# Nanobody mutations at the surface of a Bacillaceae phosphohexomutase

The surface covered by this nanobody was a patch of β-strands and adjoining loops on a phosphohexomutase from Bacillaceae, with exposed backbone lying among aromatic, aliphatic and charged side chains. All structures and outcomes described here were computed, and none was measured in an experiment.

Target sequence, possibly a single domain of the enzyme: MYKWDVKGKAVFSFNEQYLLLSVIKGDGILVHSGEQYSLKKGTHLIIPVGLGEFEVDGDCELMVVSHP

Starting nanobody: QVQLQESGGGTVQPGGSLKLSCSAAPEITVRYYDMGWFRQAPGQEREFVAGIIRNTGRTYYADSVKGRFTISRDNAMNAVYLQMNSVKAEDTAVYYCAASRDFNILNYPEGMDYWGQGTQVTVSS

This is the structural model for those sequences.
């Protein structure tokens, strides 16, 4: 389990694992392949294996759990 | 035990160019790691400069260097490079090569697992 403090753009890159992502505080947007997804406190996402990289742009705290 | 080694630092005039190299030890095959360049000026936090994603080869740059710096990778030489063009006084810093194995935020120092020792770049008139 990881806590990430995002200020501005963050480029996430994960290999051979899926992520459980929770927005604990703040807000932002998640961008992948040109698609934007709103992030706000209480947002929970599953990032599937093989998604590659994605960006988060915002001012937020994320809790991330990874499974190989 | 040095797994990443930077070279090519030195003094350069404003507007000039400099190329940094990062040689990786065999256990770090650069093709299979996300690689990045970071820099740290005295009294400041280490900041992201440029990164390259292992599989796609997609590159990312800090806004302050976009259009002036280019990161590249040479899998045969097991090395990563930073071409610095149109350098400014603000580019003066120790430059670090970094690699991330399994889990990372490419443009945050906290996302990196391995670091080089650094090479000094000084931009002076």
């Amino acid at each position: 389990m990881y806590k990430w403090d995002v200020k501005g753009k963050a480029v996430f890159s994960f290999n051979e694992q899926y992520l459980l992502l929770s927005v604990i505080k703040g807000d932002g947007i998640l961008v992948h392949s040109g698609e934007q997804y709103s992030l706000k406190k209480g947002t929970h996402l599953i990032i599937p294996v093989g998604l590659g990289e994605f960006e988060v742009d915002g001012d937020c705290e994320l809790m991330v759990v990874s499974h190989p | 035990q040095v797994q990443l080694q930077e070279s090519g630092g030195g003094t350069v005039q404003p507007g000039g160019s400099l190329k940094l190299s990062c040689s990786a030890a065999p256990e770090i095959t650069v093709r299979y790691y996300d690689m990045g360049w970071f820099r740290q000026a005295p009294g400041q936090e280490r900041e992201f400069v440029a990164g390259i994603i292992r599989n796609t080869g997609r590159t990312y740059y800090a806004d302050s260097v976009k259009g002036r710096f280019t990161i590249s990778r040479d899998n045969a030489m097991n090395a990563v490079y930073l071409q610095m063009n149109s350098v400014k006084a603000e580019d003066t810093a120790v430059y670090y090569c970094a690699a991330s194995r399994d889990f990372n935020i490419l443009n945050y120092p906290e996302g990196m697992d391995y670091w080089g020792q650094g090479t000094q770049v000084t931009v002076s008139s």

Residues are numbered sequentially along each chain, without an antibody numbering scheme, and all mutations were in the nanobody. Its CDR3 initially ran along the target strand containing V11 and S13, while CDR1 reached target S13 and CDR2 reached target V11, N15 and E53. A script chose the mutations, and each candidate was compared with the parent sequence, meaning the best design up to that point.

## Candidate 1: N107K and Y108T

N107K with Y108T, both in CDR3, underperformed the parent sequence in silico by a wide margin. N107 had hydrogen bonded to the backbone of target K9 and V11, while Y108 had rested on target V6 and A10 and bonded to the K7 backbone. The candidate had no reliable binding pose. Lysine lacks asparagine's short amide and threonine has little of tyrosine's reach, so either could have been responsible.

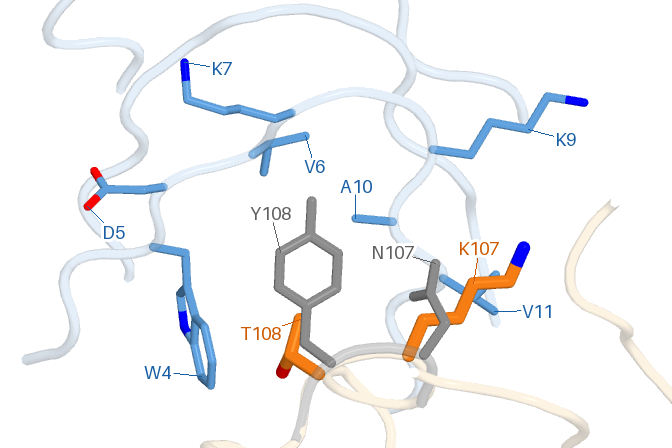
Y108T and N107K are overlaid on the parent pose near target V6, K7, K9, A10 and V11, with old side chains gray, new ones orange and target residues blue. In every panel, a dashed line is a polar contact in that particular model; a bond that most other predictions lack is treated as absent in the text.

## Candidate 2: F103L and E110R

The CDR3 pair F103L and E110R was predicted to bind much more weakly. F103 had lain against target Y2, W4, F14, L19 and V64, and E110 against target W4. The model could not place the candidate with confidence, leaving the effects of the smaller hydrophobe and the charge reversal unresolved.

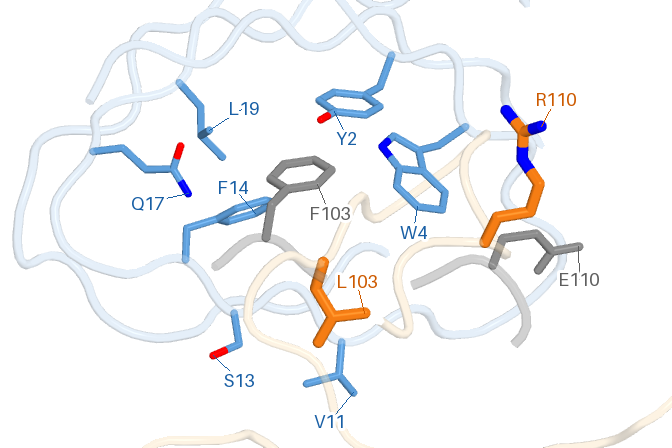
F103L and E110R are overlaid on the parent pose near target Y2, W4, F14 and L19.

## Candidate 3: D34S and Y108S

Combining D34S in CDR1 with Y108S gave a candidate that underperformed in silico. D34 had hydrogen bonded to target S13, which a shorter serine might not reach, and serine at 108 offered no ring to cover target V6 and A10. No dependable pose emerged to distinguish these explanations.

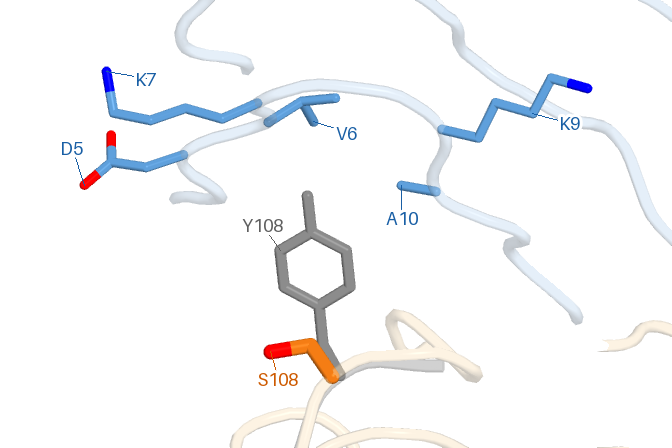
Y108S is shown with target V6, K7 and A10.

## Candidate 4: R54W and Y108R

With R54W in CDR2 and Y108R, the nanobody was predicted to bind more weakly. R54 had only grazed target N15, so more contact was at stake at Y108. Arginine there would bring positive charge near target K7 and K9, a possible liability, although the pose was uncertain and tryptophan may also have contributed.

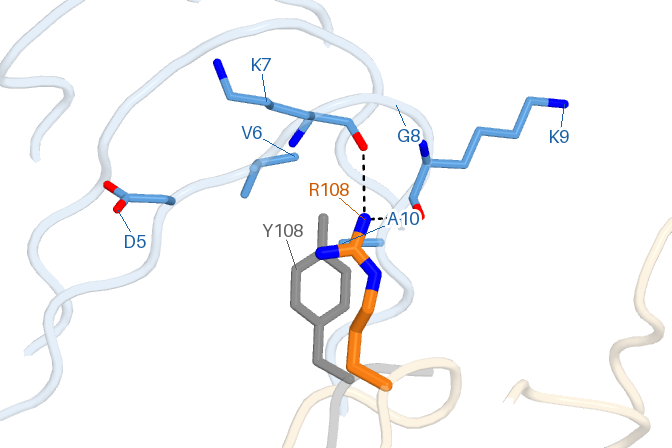
Y108R is shown with target V6, K7, K9 and A10.

## Candidate 5: R58P

R58P alone fell far below the parent sequence in silico. In CDR2, R58 had formed a salt bridge with target E53, and the proline candidate had no trustworthy pose. Proline cannot donate a hydrogen bond to that carboxylate, and its restricted backbone may also have distorted CDR2.

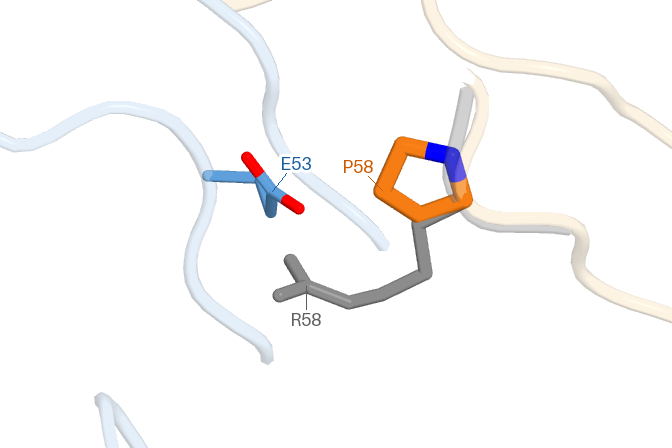
R58P is overlaid on the parent pose beside target E53.

## Candidate 6: F103G and G111S

F103G together with G111S, both in CDR3, was predicted to bind more tightly and became the parent sequence. Position 103 gave up its hydrophobic contacts and gained a backbone-to-backbone hydrogen bond with target S13. S111 settled against target W4, which glycine had hardly reached. Elsewhere, nanobody I53 gained contact with target E53, and N107 lost its packing on target A10.

The phenylalanine was therefore dispensable in this combination, despite its broad contacts. Glycine may have let the loop fit the strand better, but neither mutation was tested alone.

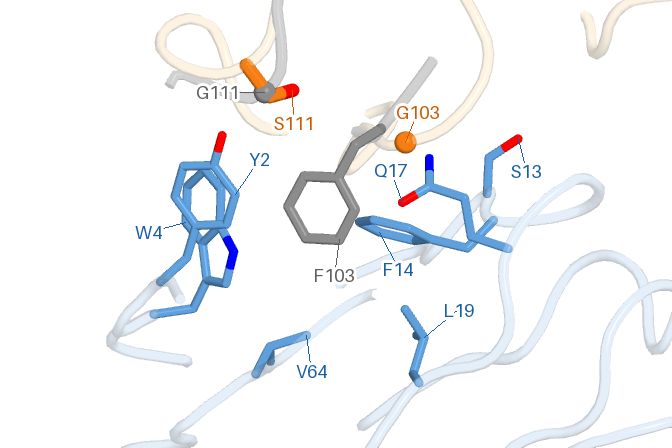
F103G and G111S are shown with target Y2, W4, S13, F14, L19 and V64.

## Candidate 7: D102S, N104E and L106E

The CDR3 mutations D102S, N104E and L106E underperformed sharply in silico. D102 had lain along target F14, N15 and E16, bonding to the backbone of the latter two. N104 and L106 had paired backbones with target S13 and V11, respectively, and leucine had also covered the V11 side chain. No convincing pose remained. A charged glutamate against valine was one plausible cost among these simultaneous changes.

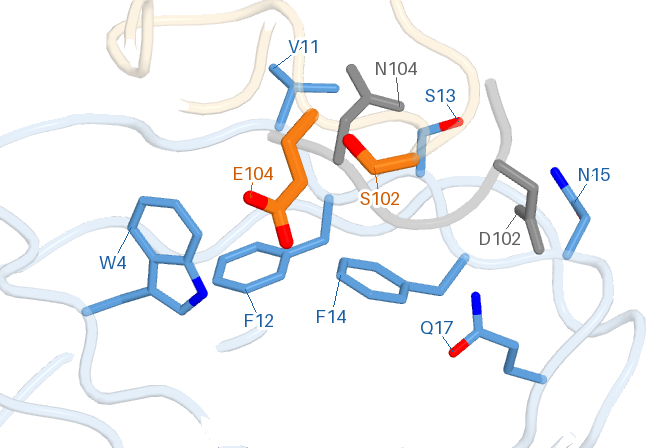
D102S and N104E are overlaid on the parent pose near target S13, F14 and N15.

## Candidate 8: I53T, N107D and Y108R

I53T in CDR2, combined with N107D and Y108R, was predicted to bind far more weakly, and its placement was uncertain. Nanobody I53 had touched target E53, and N107 had bonded to the target K9 and V11 backbone. In this parent, Y108 had covered target W4 and A10 and bonded to the D5 and K7 backbone. Aspartate lacks asparagine's side-chain donor, which may have mattered alongside the loss of tyrosine.

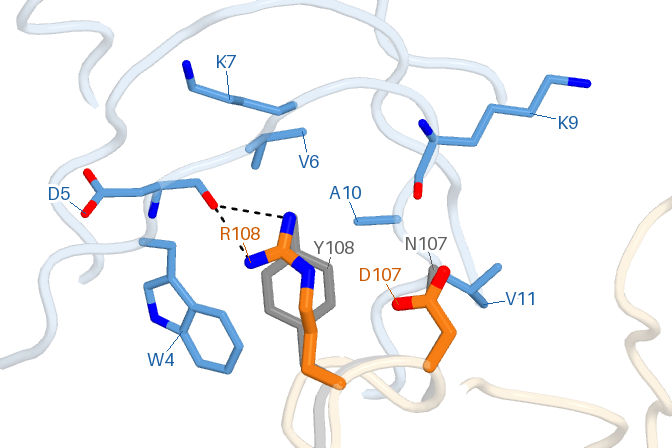
Y108R and N107D are shown with target W4, D5, K7, K9, A10 and V11.

## Candidate 9: Y108L

On its own, Y108L greatly underperformed the parent sequence in silico and yielded no reliable pose. Leucine remained hydrophobic but lacked both the flat ring and the hydroxyl. This suggested that tyrosine's combination of packing on target W4 and A10 and hydrogen bonding to nearby backbone mattered, consistent with the earlier threonine, serine and arginine candidates.

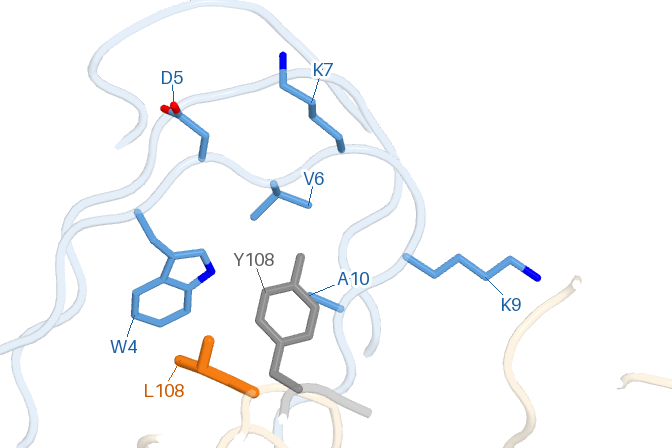
Y108L is shown with target W4, D5, K7 and A10.

## Candidate 10: R58H, R101N and P109A

R58H, with R101N and P109A in CDR3, outperformed the parent sequence in silico, and all three were carried forward. H58 replaced the salt bridge to target E53 with a hydrogen bond and packing against the same residue. Positions 101 and 109 had no persistent target contact before or after. Nanobody R54 gained a salt bridge with target E16, and framework K66 no longer sat close to the like-charged target K9.

Arginine was thus not essential at 58, perhaps because histidine, unlike proline, could still donate a hydrogen bond. The gain could not be assigned to any one mutation.

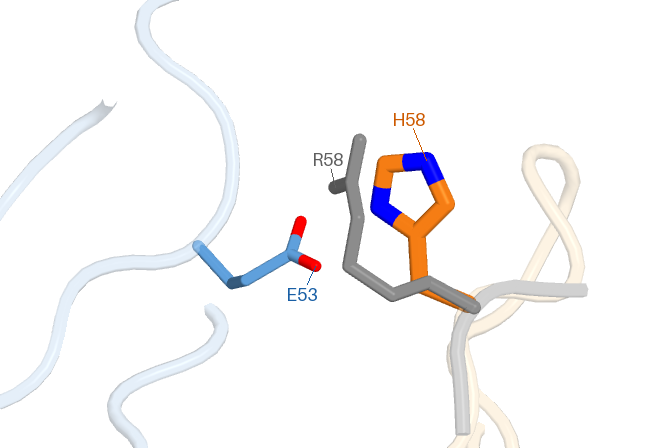
R58H is shown beside target E53.

## Candidate 11: L106Y

The single mutation L106Y was predicted to weaken binding greatly. L106 had both paired with the backbone of target V11 and rested on its side chain, whereas the tyrosine candidate could not be confidently positioned. The larger, rigid ring may have been a poor fit where the two backbones came together.

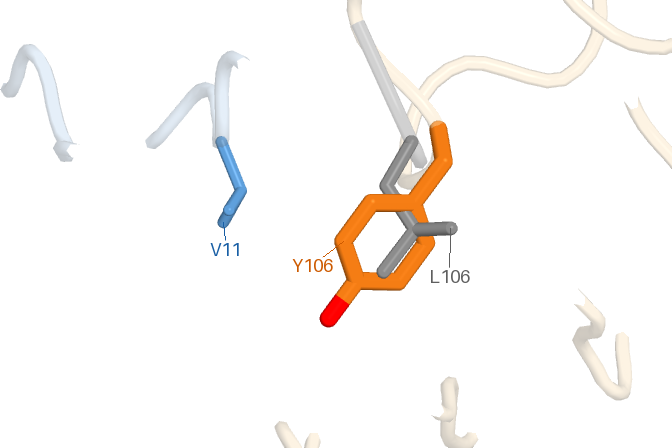
L106Y is shown beside target V11.

## Candidate 12: G103R

G103R underperformed the parent sequence in silico. By this stage glycine only brushed target S13, F14 and Q17. Arginine reached target Y2 and F14 and hydrogen bonded to target S66, but the salt bridge between nanobody R54 and target E16 disappeared. The new contacts apparently did not make up for that loss or for reduced loop flexibility.

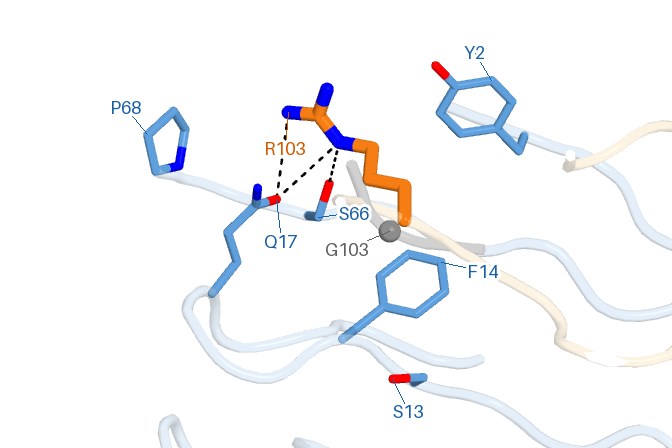
G103R is shown with target Y2, S13, F14, Q17 and S66.

## Candidate 13: D102F

D102F was predicted to bind more tightly and was kept in the parent sequence. Aspartate, which in the preceding parent had hydrogen bonded to target Q17, gave way to a ring lying against target P68. Aromatic rings pack well on proline, and removing an acid near target E16 may also have helped. The gain came even though nanobody K66 again approached target K9.

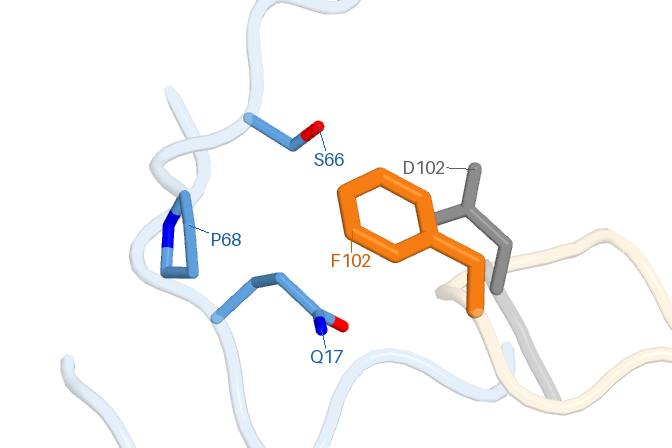
D102F is shown with target Q17, S66 and P68.

## Candidate 14: N104Q and I105A

Together, N104Q and I105A underperformed heavily in silico, with no dependable pose. N104 had paired with the backbone of target S13, and I105 had nestled against target W4, A10 and F12. Alanine would leave much of that hydrophobic patch uncovered, although the longer glutamine could have contributed too.

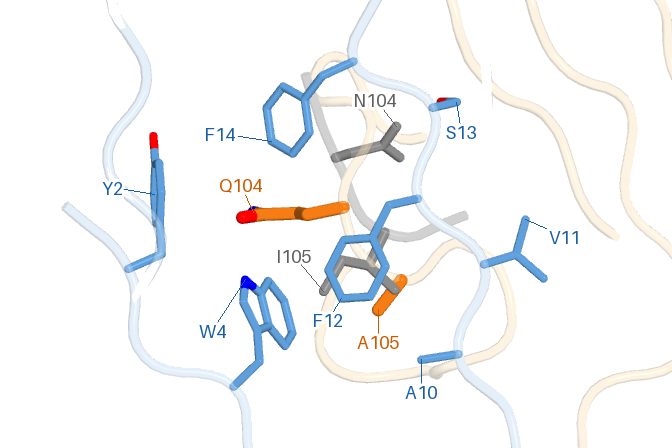
I105A and N104Q are shown with target W4, A10, F12 and S13.

## Candidate 15: T56G and N104Y

T56G in CDR2 with N104Y was predicted to bind much more weakly. Position 56 lost its marginal contact with target E53. Y104 kept the backbone bond to target S13, packed against target Y2, F14 and S66, and hydrogen bonded to that serine. Nanobody Y108 also regained a bond to the target K7 backbone.

However, nanobody R54 lost its salt bridge to target E16, Y60 left target E55, and F102 left target P68. The bulky ring or a looser CDR2 may have shifted the interface.

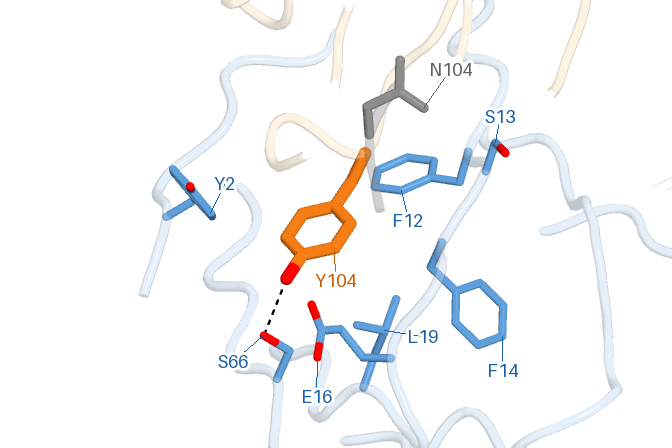
N104Y is shown with target Y2, S13, F14 and S66.

## Candidate 16: D34H and L106Y

Pairing D34H with L106Y left the candidate far behind the parent sequence in silico. The mutations replaced the partners of target S13 and V11, respectively, and no credible pose was found. L106Y had already caused a large drop in an earlier parent, so this revealed little about histidine at 34.

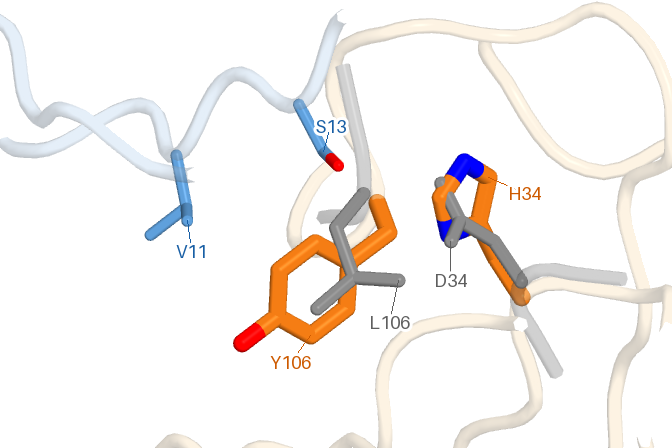
L106Y and D34H are shown with target V11 and S13.

## Candidate 17: G103Y, I105F and L106D

G103Y, I105F and L106D together were predicted to bind far more weakly, and the pose was unresolved. Rings replaced the lightly contacting glycine and the isoleucine on target W4, A10 and F12, while an acid replaced the leucine on target V11. Crowding or the loss of nonpolar contact could have explained the result.

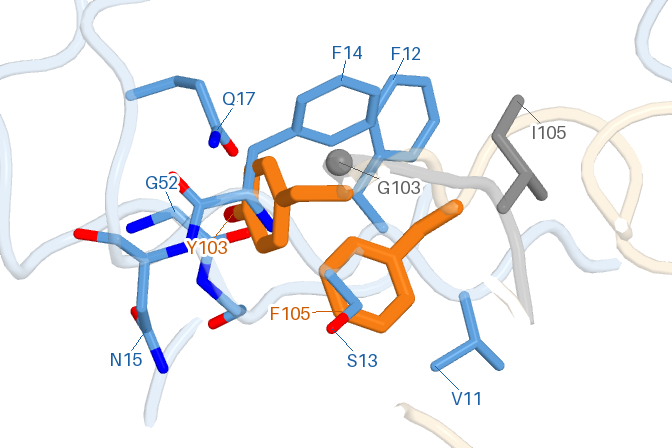
I105F and G103Y are overlaid on the parent pose near target F12, S13, F14 and Q17.

## The final design

Candidate 13 was the best overall, carrying R58H, R101N, D102F, F103G, P109A and G111S. It far outperformed the starting nanobody in silico, and its interface was modelled with confidence.

Final nanobody: QVQLQESGGGTVQPGGSLKLSCSAAPEITVRYYDMGWFRQAPGQEREFVAGIIRNTGHTYYADSVKGRFTISRDNAMNAVYLQMNSVKAEDTAVYYCAASNFGNILNYAESMDYWGQGTQVTVSS

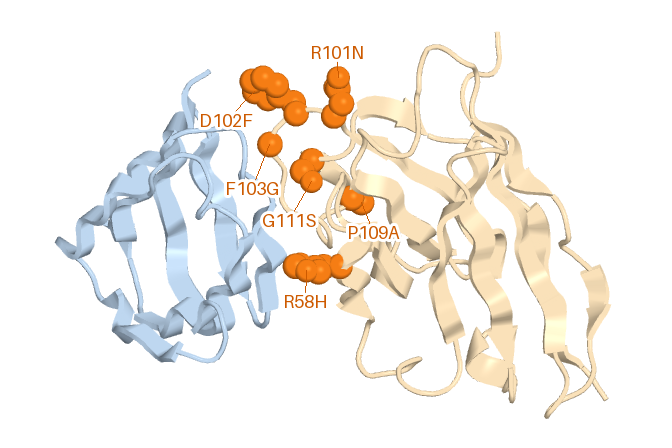
The final complex is shown with the target pale blue, the nanobody pale orange and side chains that differ from the start as orange spheres.

## What this target wants from a binder

The predictions favored keeping nanobody residues 104 to 108 intact along the target strand. N104 and L106 paired backbones with target S13 and V11, I105 covered target W4, A10 and F12, and the N107 amide suited the target K9 and V11 backbone. Tyrosine at 108 and leucine at 106 had the clearest support, since single replacements at each were costly. Evidence for the others, and for D34 bonding to target S13, came from combined mutations.

Around this core, the predictions favored phenylalanine at 102 against target P68, and glycine at 103 together with serine at 111, which joined E110 on target W4. In CDR2, they favored polar partners for the target's acids: H58 and Y60 at E53, and R54 and N55 at E16.

The changes to avoid, on these predictions, were proline at 58, arginine at 103, tyrosine at 106 and loss of the tyrosine at 108. Acids within the 104 to 108 stretch appeared only in candidates that underperformed. Large side chains reaching toward target Y2 and F14 also deserved caution, because their added contacts came with losses elsewhere in the modelled interface.